# Minibinder variants against a Nif11 domain-containing protein

The target is a Nif11 domain-containing protein from Nostocaceae.

Target sequence: MQRKFLTTAAEKEKIFHTQLVKYGVEYEKAAKAAKILASGKPDEQLTDEEIQLVTEVCRDWSVQNKRYKRLSSLVM

Starting binder sequence: SLLMRTERRIRRRLRRIARESKTAHEAYIASLSLLEDTVAELYRRYPMPGIEEVVTRVVRTGFKLIGKVLDIVAAREAQ

Predicted starting complex, target first:
Amino acid sequence: MQRKFLTTAAEKEKIFHTQLVKYGVEYEKAAKAAKILASGKPDEQLTDEEIQLVTEVCRDWSVQNKRYKRLSSLVM
Amino acid sequence: SLLMRTERRIRRRLRRIARESKTAHEAYIASLSLLEDTVAELYRRYPMPGIEEVVTRVVRTGFKLIGKVLDIVAAREAQ
Repeated sequence: MQRKFLTTAAEKEKIFHTQLVKYGVEYEKAAKAAKILASGKPDEQLTDEEIQLVTEVCRDWSVQNKRYKRLSSLVM
Repeated sequence: SLLMRTERRIRRRLRRIARESKTAHEAYIASLSLLEDTVAELYRRYPMPGIEEVVTRVVRTGFKLIGKVLDIVAAREAQ
């Protein structure tokens, strides 16, 4: 069976983890959230704990993104 | 609502990125930039109570959609 190229869940997980950590999300939280986000699972298949974790991580990322854009604007 | 309008716009623009990108790497860079710019725009245009919840939900949806964009482009790239 020929293996078709895929952006595998593992590859997406690595990409998302890198972006989350880049913006200051805690390493282990980012790893867990990246796995969930990369899985493609709809919210109905996630536990409440998983939903809370992903939501917290997205909030953390967005706060750091806000700070980054604000600082870039001031340099101009 | 602001959330629904923002998610609709992101979906539209991400669909365009998926169509136009030649490589998954190109799609990733464009999609992430779009999400970052969207967050910045929301904070700039709507500095009001509750905006953080809207942004958080947009970011969560955004990462999920970016994953789908990467799948689409990578599948096409492998053809």

All structures and binding outcomes described here are computed predictions, not measurements.

## 1. Candidate A74T

A74T leaves predicted binding about level with the starting design, which remains the incumbent. In the binder's third helix, Ala74 rests against the target's loop residues Phe5 and Thr7. Threonine keeps both contacts, reaches target Leu6 and adds a hydrogen bond to Thr7, while binder Thr56 loses contact with target Cys58. The new bond may be worth little because it only replaces bonds to water.

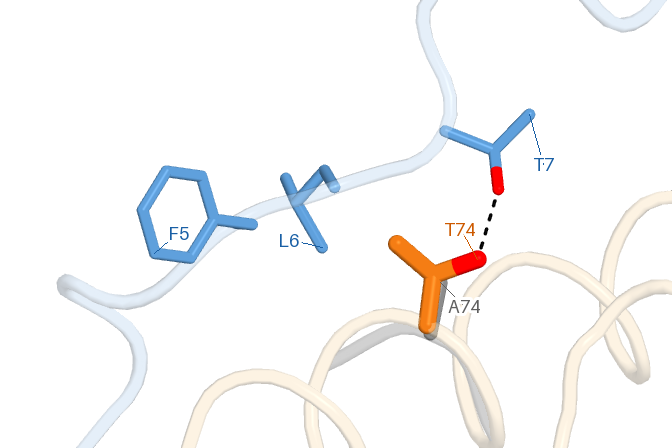
A74T beside target Phe5, Leu6 and Thr7, with the old side chain in gray, the new one in orange and target residues in blue. Here and below, any dashes link polar atoms that lie close in one sampled model; the text counts only contacts that most of the models share.

## 2. Candidate V59Y

With V59Y, the modelled interface deteriorates sharply. Val59, in the binder's third helix, sits against target Cys58 and Trp61, whereas the tyrosine cannot be placed with confidence. A site that suits a compact hydrophobic side chain probably lacks room for a large ring.

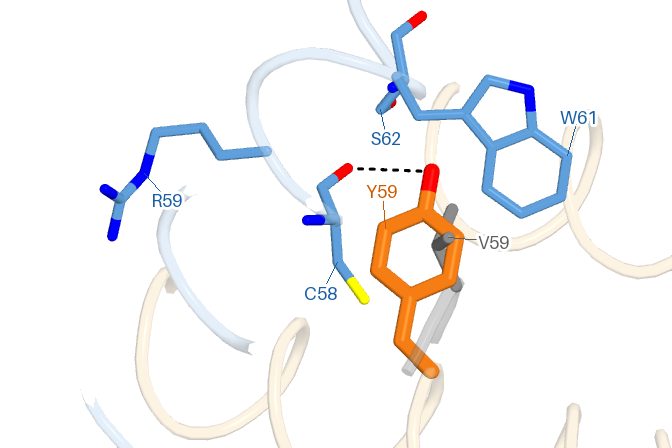
V59Y with target Cys58, Arg59, Trp61 and Ser62.

## 3. Candidate L32A

L32A makes no appreciable difference to predicted binding and is not kept. Leu32, in the binder's second helix, lies against target Gln19, which alanine only grazes. Binder Thr56 also loses its contact with target Cys58. The leucine's packing against this polar neighbor seems to contribute little.

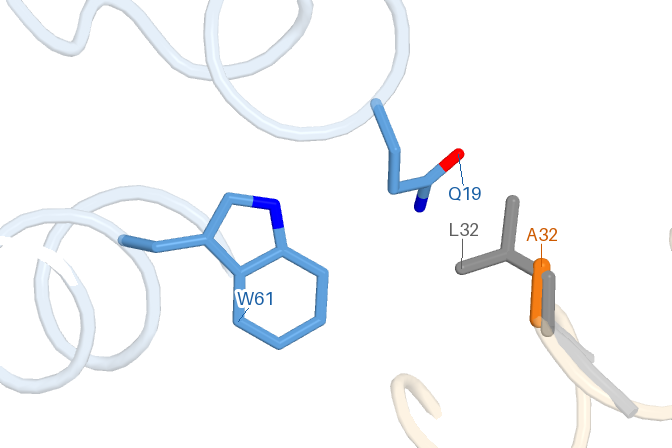
L32A with target Gln19 and Trp61.

## 4. Candidate A40D

The modelled interface is about as good with A40D as without it, so the incumbent stays. Ala40 in the binder's second helix touches target Lys69. Aspartate could in principle pair with that lysine, but makes only glancing contact. New contacts elsewhere, from binder Ala24 to target Leu6 and binder Glu77 to target Phe5, bring no net benefit.

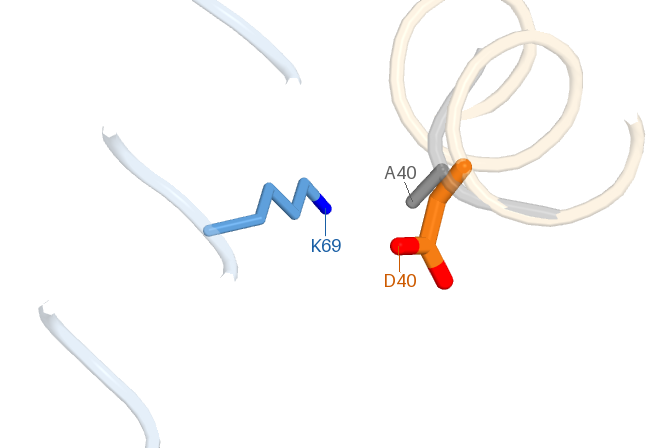
A40D beside target Lys69.

## 5. Candidate Y28A

Y28A gives stronger predicted binding, and this candidate becomes the incumbent. Tyr28, in the binder's second helix, leans on target Ile15 and hydrogen-bonds to target Gln19. Alanine retains only the Ile15 contact. Along the third helix, binder Leu70 gains contact with target Lys12 and binder Ala78 with target Lys4, while binder Ala74 leaves target Thr7. Removing the rigid ring may let the helices settle more favorably, outweighing the lost hydrogen bond.

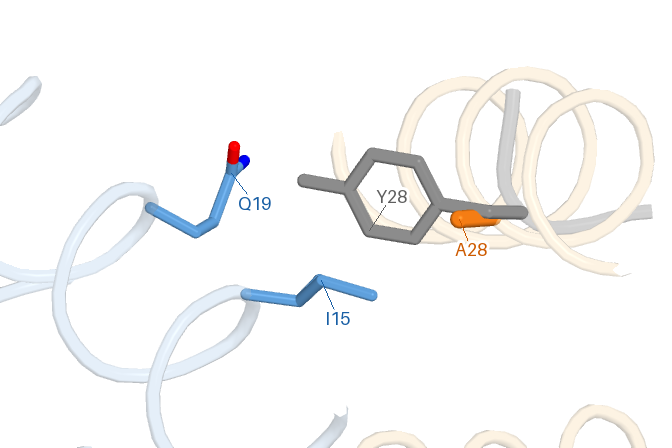
Y28A with target Ile15 and Gln19.

## 6. Candidate L32Y

Predicted binding is much weaker when L32Y is added to the new incumbent. Tyrosine keeps the leucine's contact with target Gln19 and also reaches target Phe16. However, binder Ala28 parts from target Ile15, and binder Glu36 loses its hydrogen bond to Gln19 and its salt bridge to target Lys22. Since alanine is tolerated here, the likely problem is excess bulk disturbing the neighboring interactions.

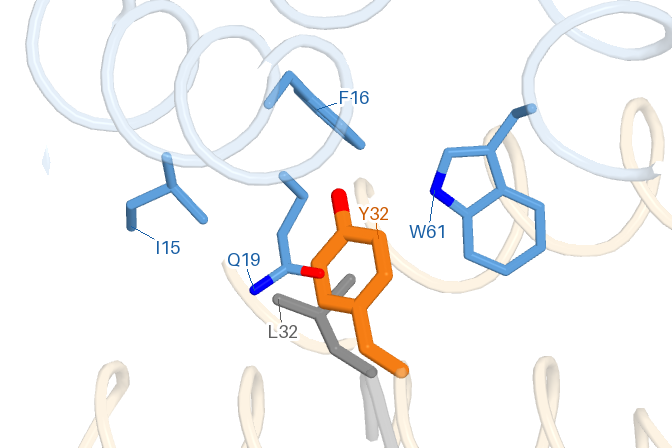
L32Y with target Ile15, Phe16, Gln19 and Trp61.

## 7. Candidate K64E

The modelled interface deteriorates with K64E. Lys64, in the binder's third helix, forms a salt bridge with target Asp43, while glutamate finds no lasting partner. Binder Ala78 also loses contact with target Lys4. Reversing the charge replaces an attraction with a possible repulsion, which plausibly accounts for the result.

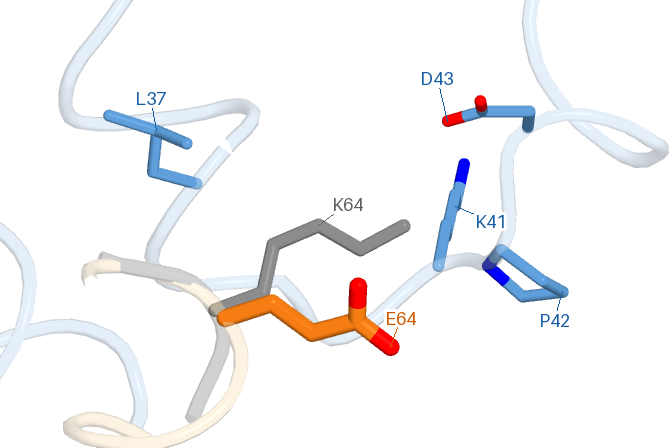
K64E with target Leu37, Lys41, Pro42 and Asp43.

## 8. Candidate R60I

R60I improves the modelled interface and joins Y28A in the incumbent. Arg60, in the binder's third helix, forms a salt bridge with target Asp43 and lies across target Val54 and Cys58. Isoleucine gives up the bridge, keeps the packing and adds target Thr55. Elsewhere, binder Glu36 gains a backbone hydrogen bond with target Asn65, and binder Ala78 leaves target Lys4.

A branched hydrophobic side chain probably suits this largely nonpolar patch better than a long charged one. Binder Lys64 is still available to pair with Asp43, which may make the arginine's bridge dispensable.

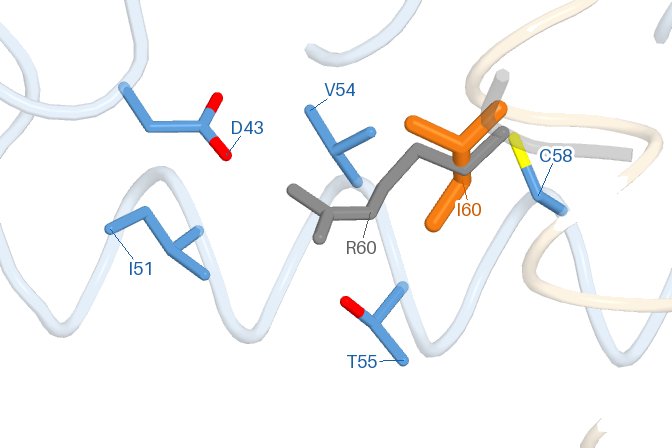
R60I with target Asp43, Ile51, Val54, Thr55 and Cys58.

## 9. Candidate A78T

Predicted binding holds steady with A78T, and the incumbent is unchanged. Ala78, near the binder's C-terminus, touches target Phe5, whereas threonine makes no persistent contact with the target. This suggests that packing at the tip of the third helix matters little.

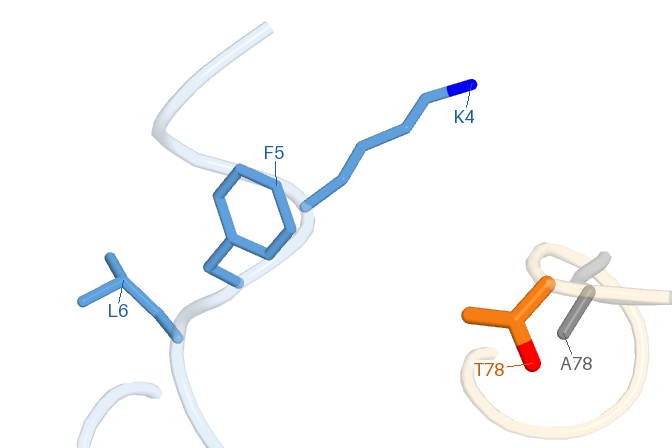
A78T with target Lys4, Phe5 and Leu6.

## 10. Candidate T56K

T56K makes predicted binding far weaker. In the incumbent, Thr56 of the binder's third helix nestles against target Cys58 and Arg59. Lysine loses both and meets target Thr55 instead. Its long chain may fit poorly where the helices approach each other, and its positive charge may be unwelcome near Arg59.

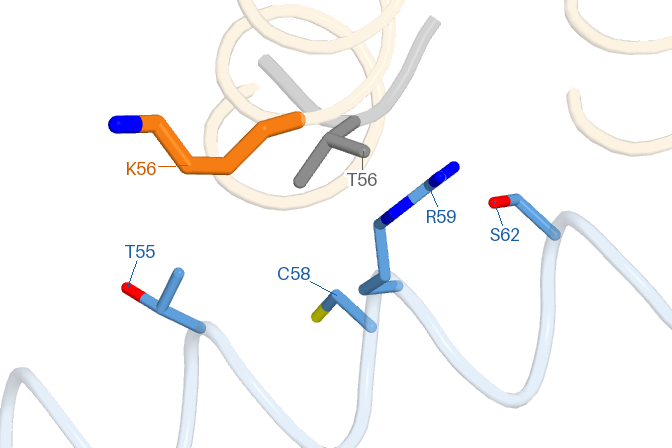
T56K with target Thr55, Cys58, Arg59 and Ser62.

## 11. Candidate F63Q

Under F63Q, the modelled interface deteriorates severely. Phe63 projects from the binder's third helix among target Phe16, Gln19, Leu20 and Leu37, and glutamine retains only Phe16 and Leu37. Binder Glu36 also loses its salt bridge to target Lys22, although binder Leu70 picks up target Ile15. A smaller, polar amide is probably a poor substitute for an aromatic ring in this mostly hydrophobic pocket.

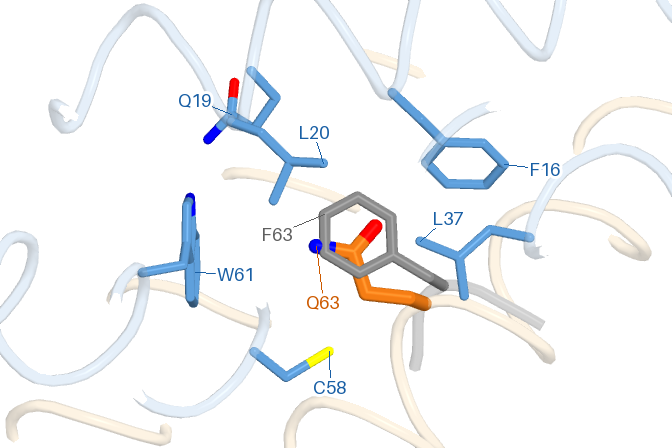
F63Q with target Phe16, Gln19, Leu20, Leu37, Cys58 and Trp61.

## 12. Candidate A75E

A75E has essentially no effect on predicted binding and is not carried forward. Neither alanine nor glutamate makes sustained contact with the target from this position late in the binder's third helix. The added charge presumably stays in solvent.

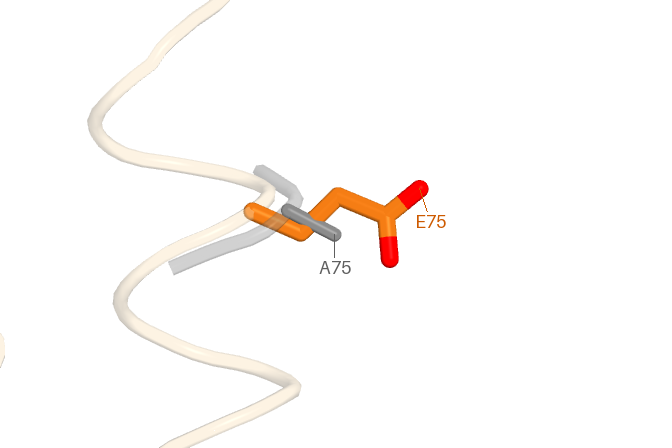
A75E, with no target residue near enough to be drawn.

## 13. Candidate V55A

Predicted binding is stronger with V55A, which enters the incumbent alongside Y28A and R60I. At this position in the binder's third helix, valine and alanine both merely brush target Ser62, so the local contacts do not explain the gain. Elsewhere, binder Glu36 gains packing against target Lys69, and binder Ile60 loses target Thr55. Alanine favors helices more than valine does, so an effect on the binder's own fold is one possibility.

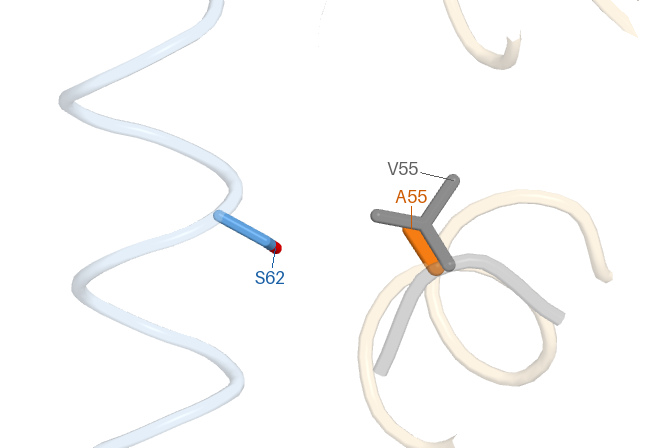
V55A beside target Ser62.

## 14. Candidate E36G

E36G weakens predicted binding. From the binder's second helix, Glu36 hydrogen-bonds to target Gln19 and Tyr23 and forms salt bridges with target Lys22 and Lys69. It also lies against target Tyr23, Trp61, Asn65 and Lys69, with a backbone hydrogen bond to Asn65. Glycine keeps only faint contact with Trp61, Asn65 and Lys69.

In addition, binder Ile60 loses target Val54, and binder Phe63 trades target Gln19 for Trp61. Loss of the polar network is the likely cause, and glycine's flexibility may also loosen the helix.

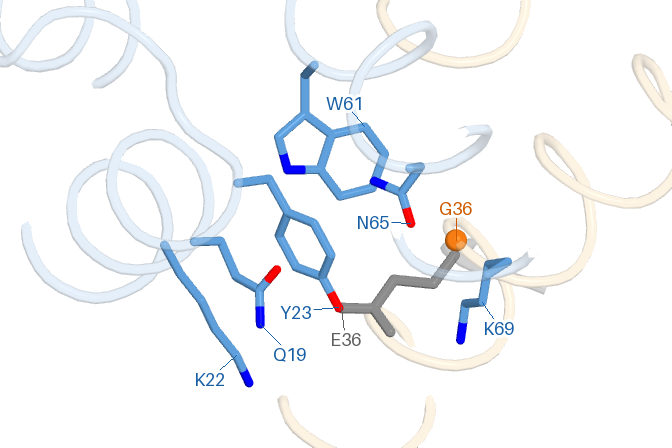
E36G with target Gln19, Lys22, Tyr23, Trp61, Asn65 and Lys69.

## 15. Candidate A78G

With A78G, the modelled interface is of much the same quality, and the incumbent stands. Binder Ala78 contacts target Phe5, while glycine only skims target Lys4. As with threonine at this position, giving up Phe5 carries no evident cost.

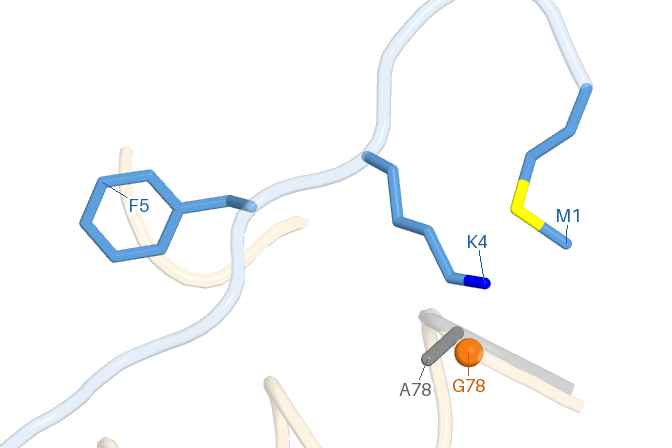
A78G with target Met1, Lys4 and Phe5.

## 16. Candidate A28K

A28K leaves predicted binding roughly where it is and is not adopted. In the incumbent, binder Ala28 no longer has a stable target contact, and lysine reaches back to target Ile15. Binder Val39 gains target Trp61, while binder Ile66 loses target Phe16. A long, flexible side chain is thus tolerated here, suggesting that tyrosine's drawback lies in its rigid ring more than its length.

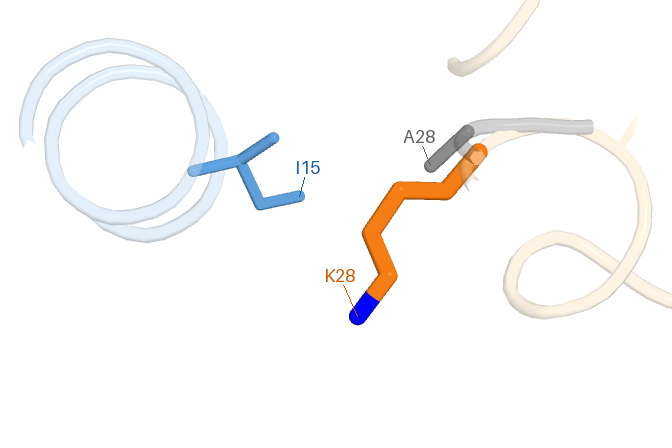
A28K beside target Ile15.

## The final design

The best design combines Y28A, V55A and R60I. Its predicted binding is far stronger than that of the starting design, and its interface is modelled with confidence.

Final binder sequence: SLLMRTERRIRRRLRRIARESKTAHEAAIASLSLLEDTVAELYRRYPMPGIEEVATRVVITGFKLIGKVLDIVAAREAQ

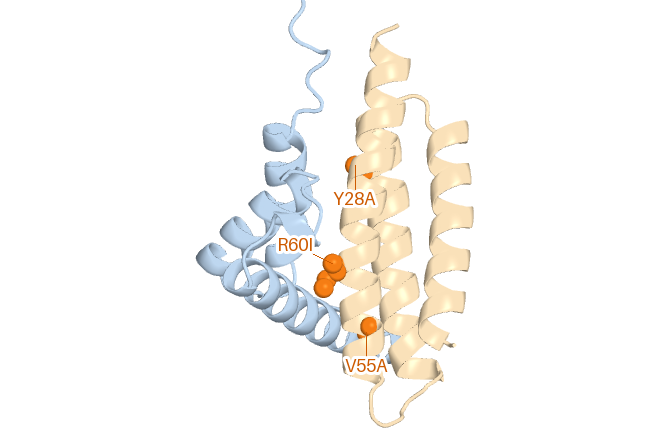
The final complex, with the target in pale blue, the binder in pale orange and side chains that differ from the start as orange spheres.

## What this target wants from a binder

The predictions favor a closely fitted, mostly hydrophobic face on the binder's third helix. Binder Phe63 supplies an aromatic ring for target Phe16, Leu20 and Leu37. Compact side chains at binder Thr56, Val59 and Ile60 surround target Cys58, with isoleucine preferred over arginine at position 60.

Around that face, the predictions favor complementary charges. Glutamate at binder position 36 links target Gln19, Lys22, Tyr23 and Lys69, and lysine at position 64 pairs with target Asp43. Alanine is preferred over valine at binder position 55 and over tyrosine at 28, where lysine also serves. The edits tried at binder positions 40, 74, 75 and 78 change little.

The changes to avoid in the binder, according to the predictions, are tyrosine at 32 or 59, lysine at 56 and glutamine at 63, all of which carry large penalties. Removing the side chain at 36 or reversing the charge at 64 also makes predicted binding weaker.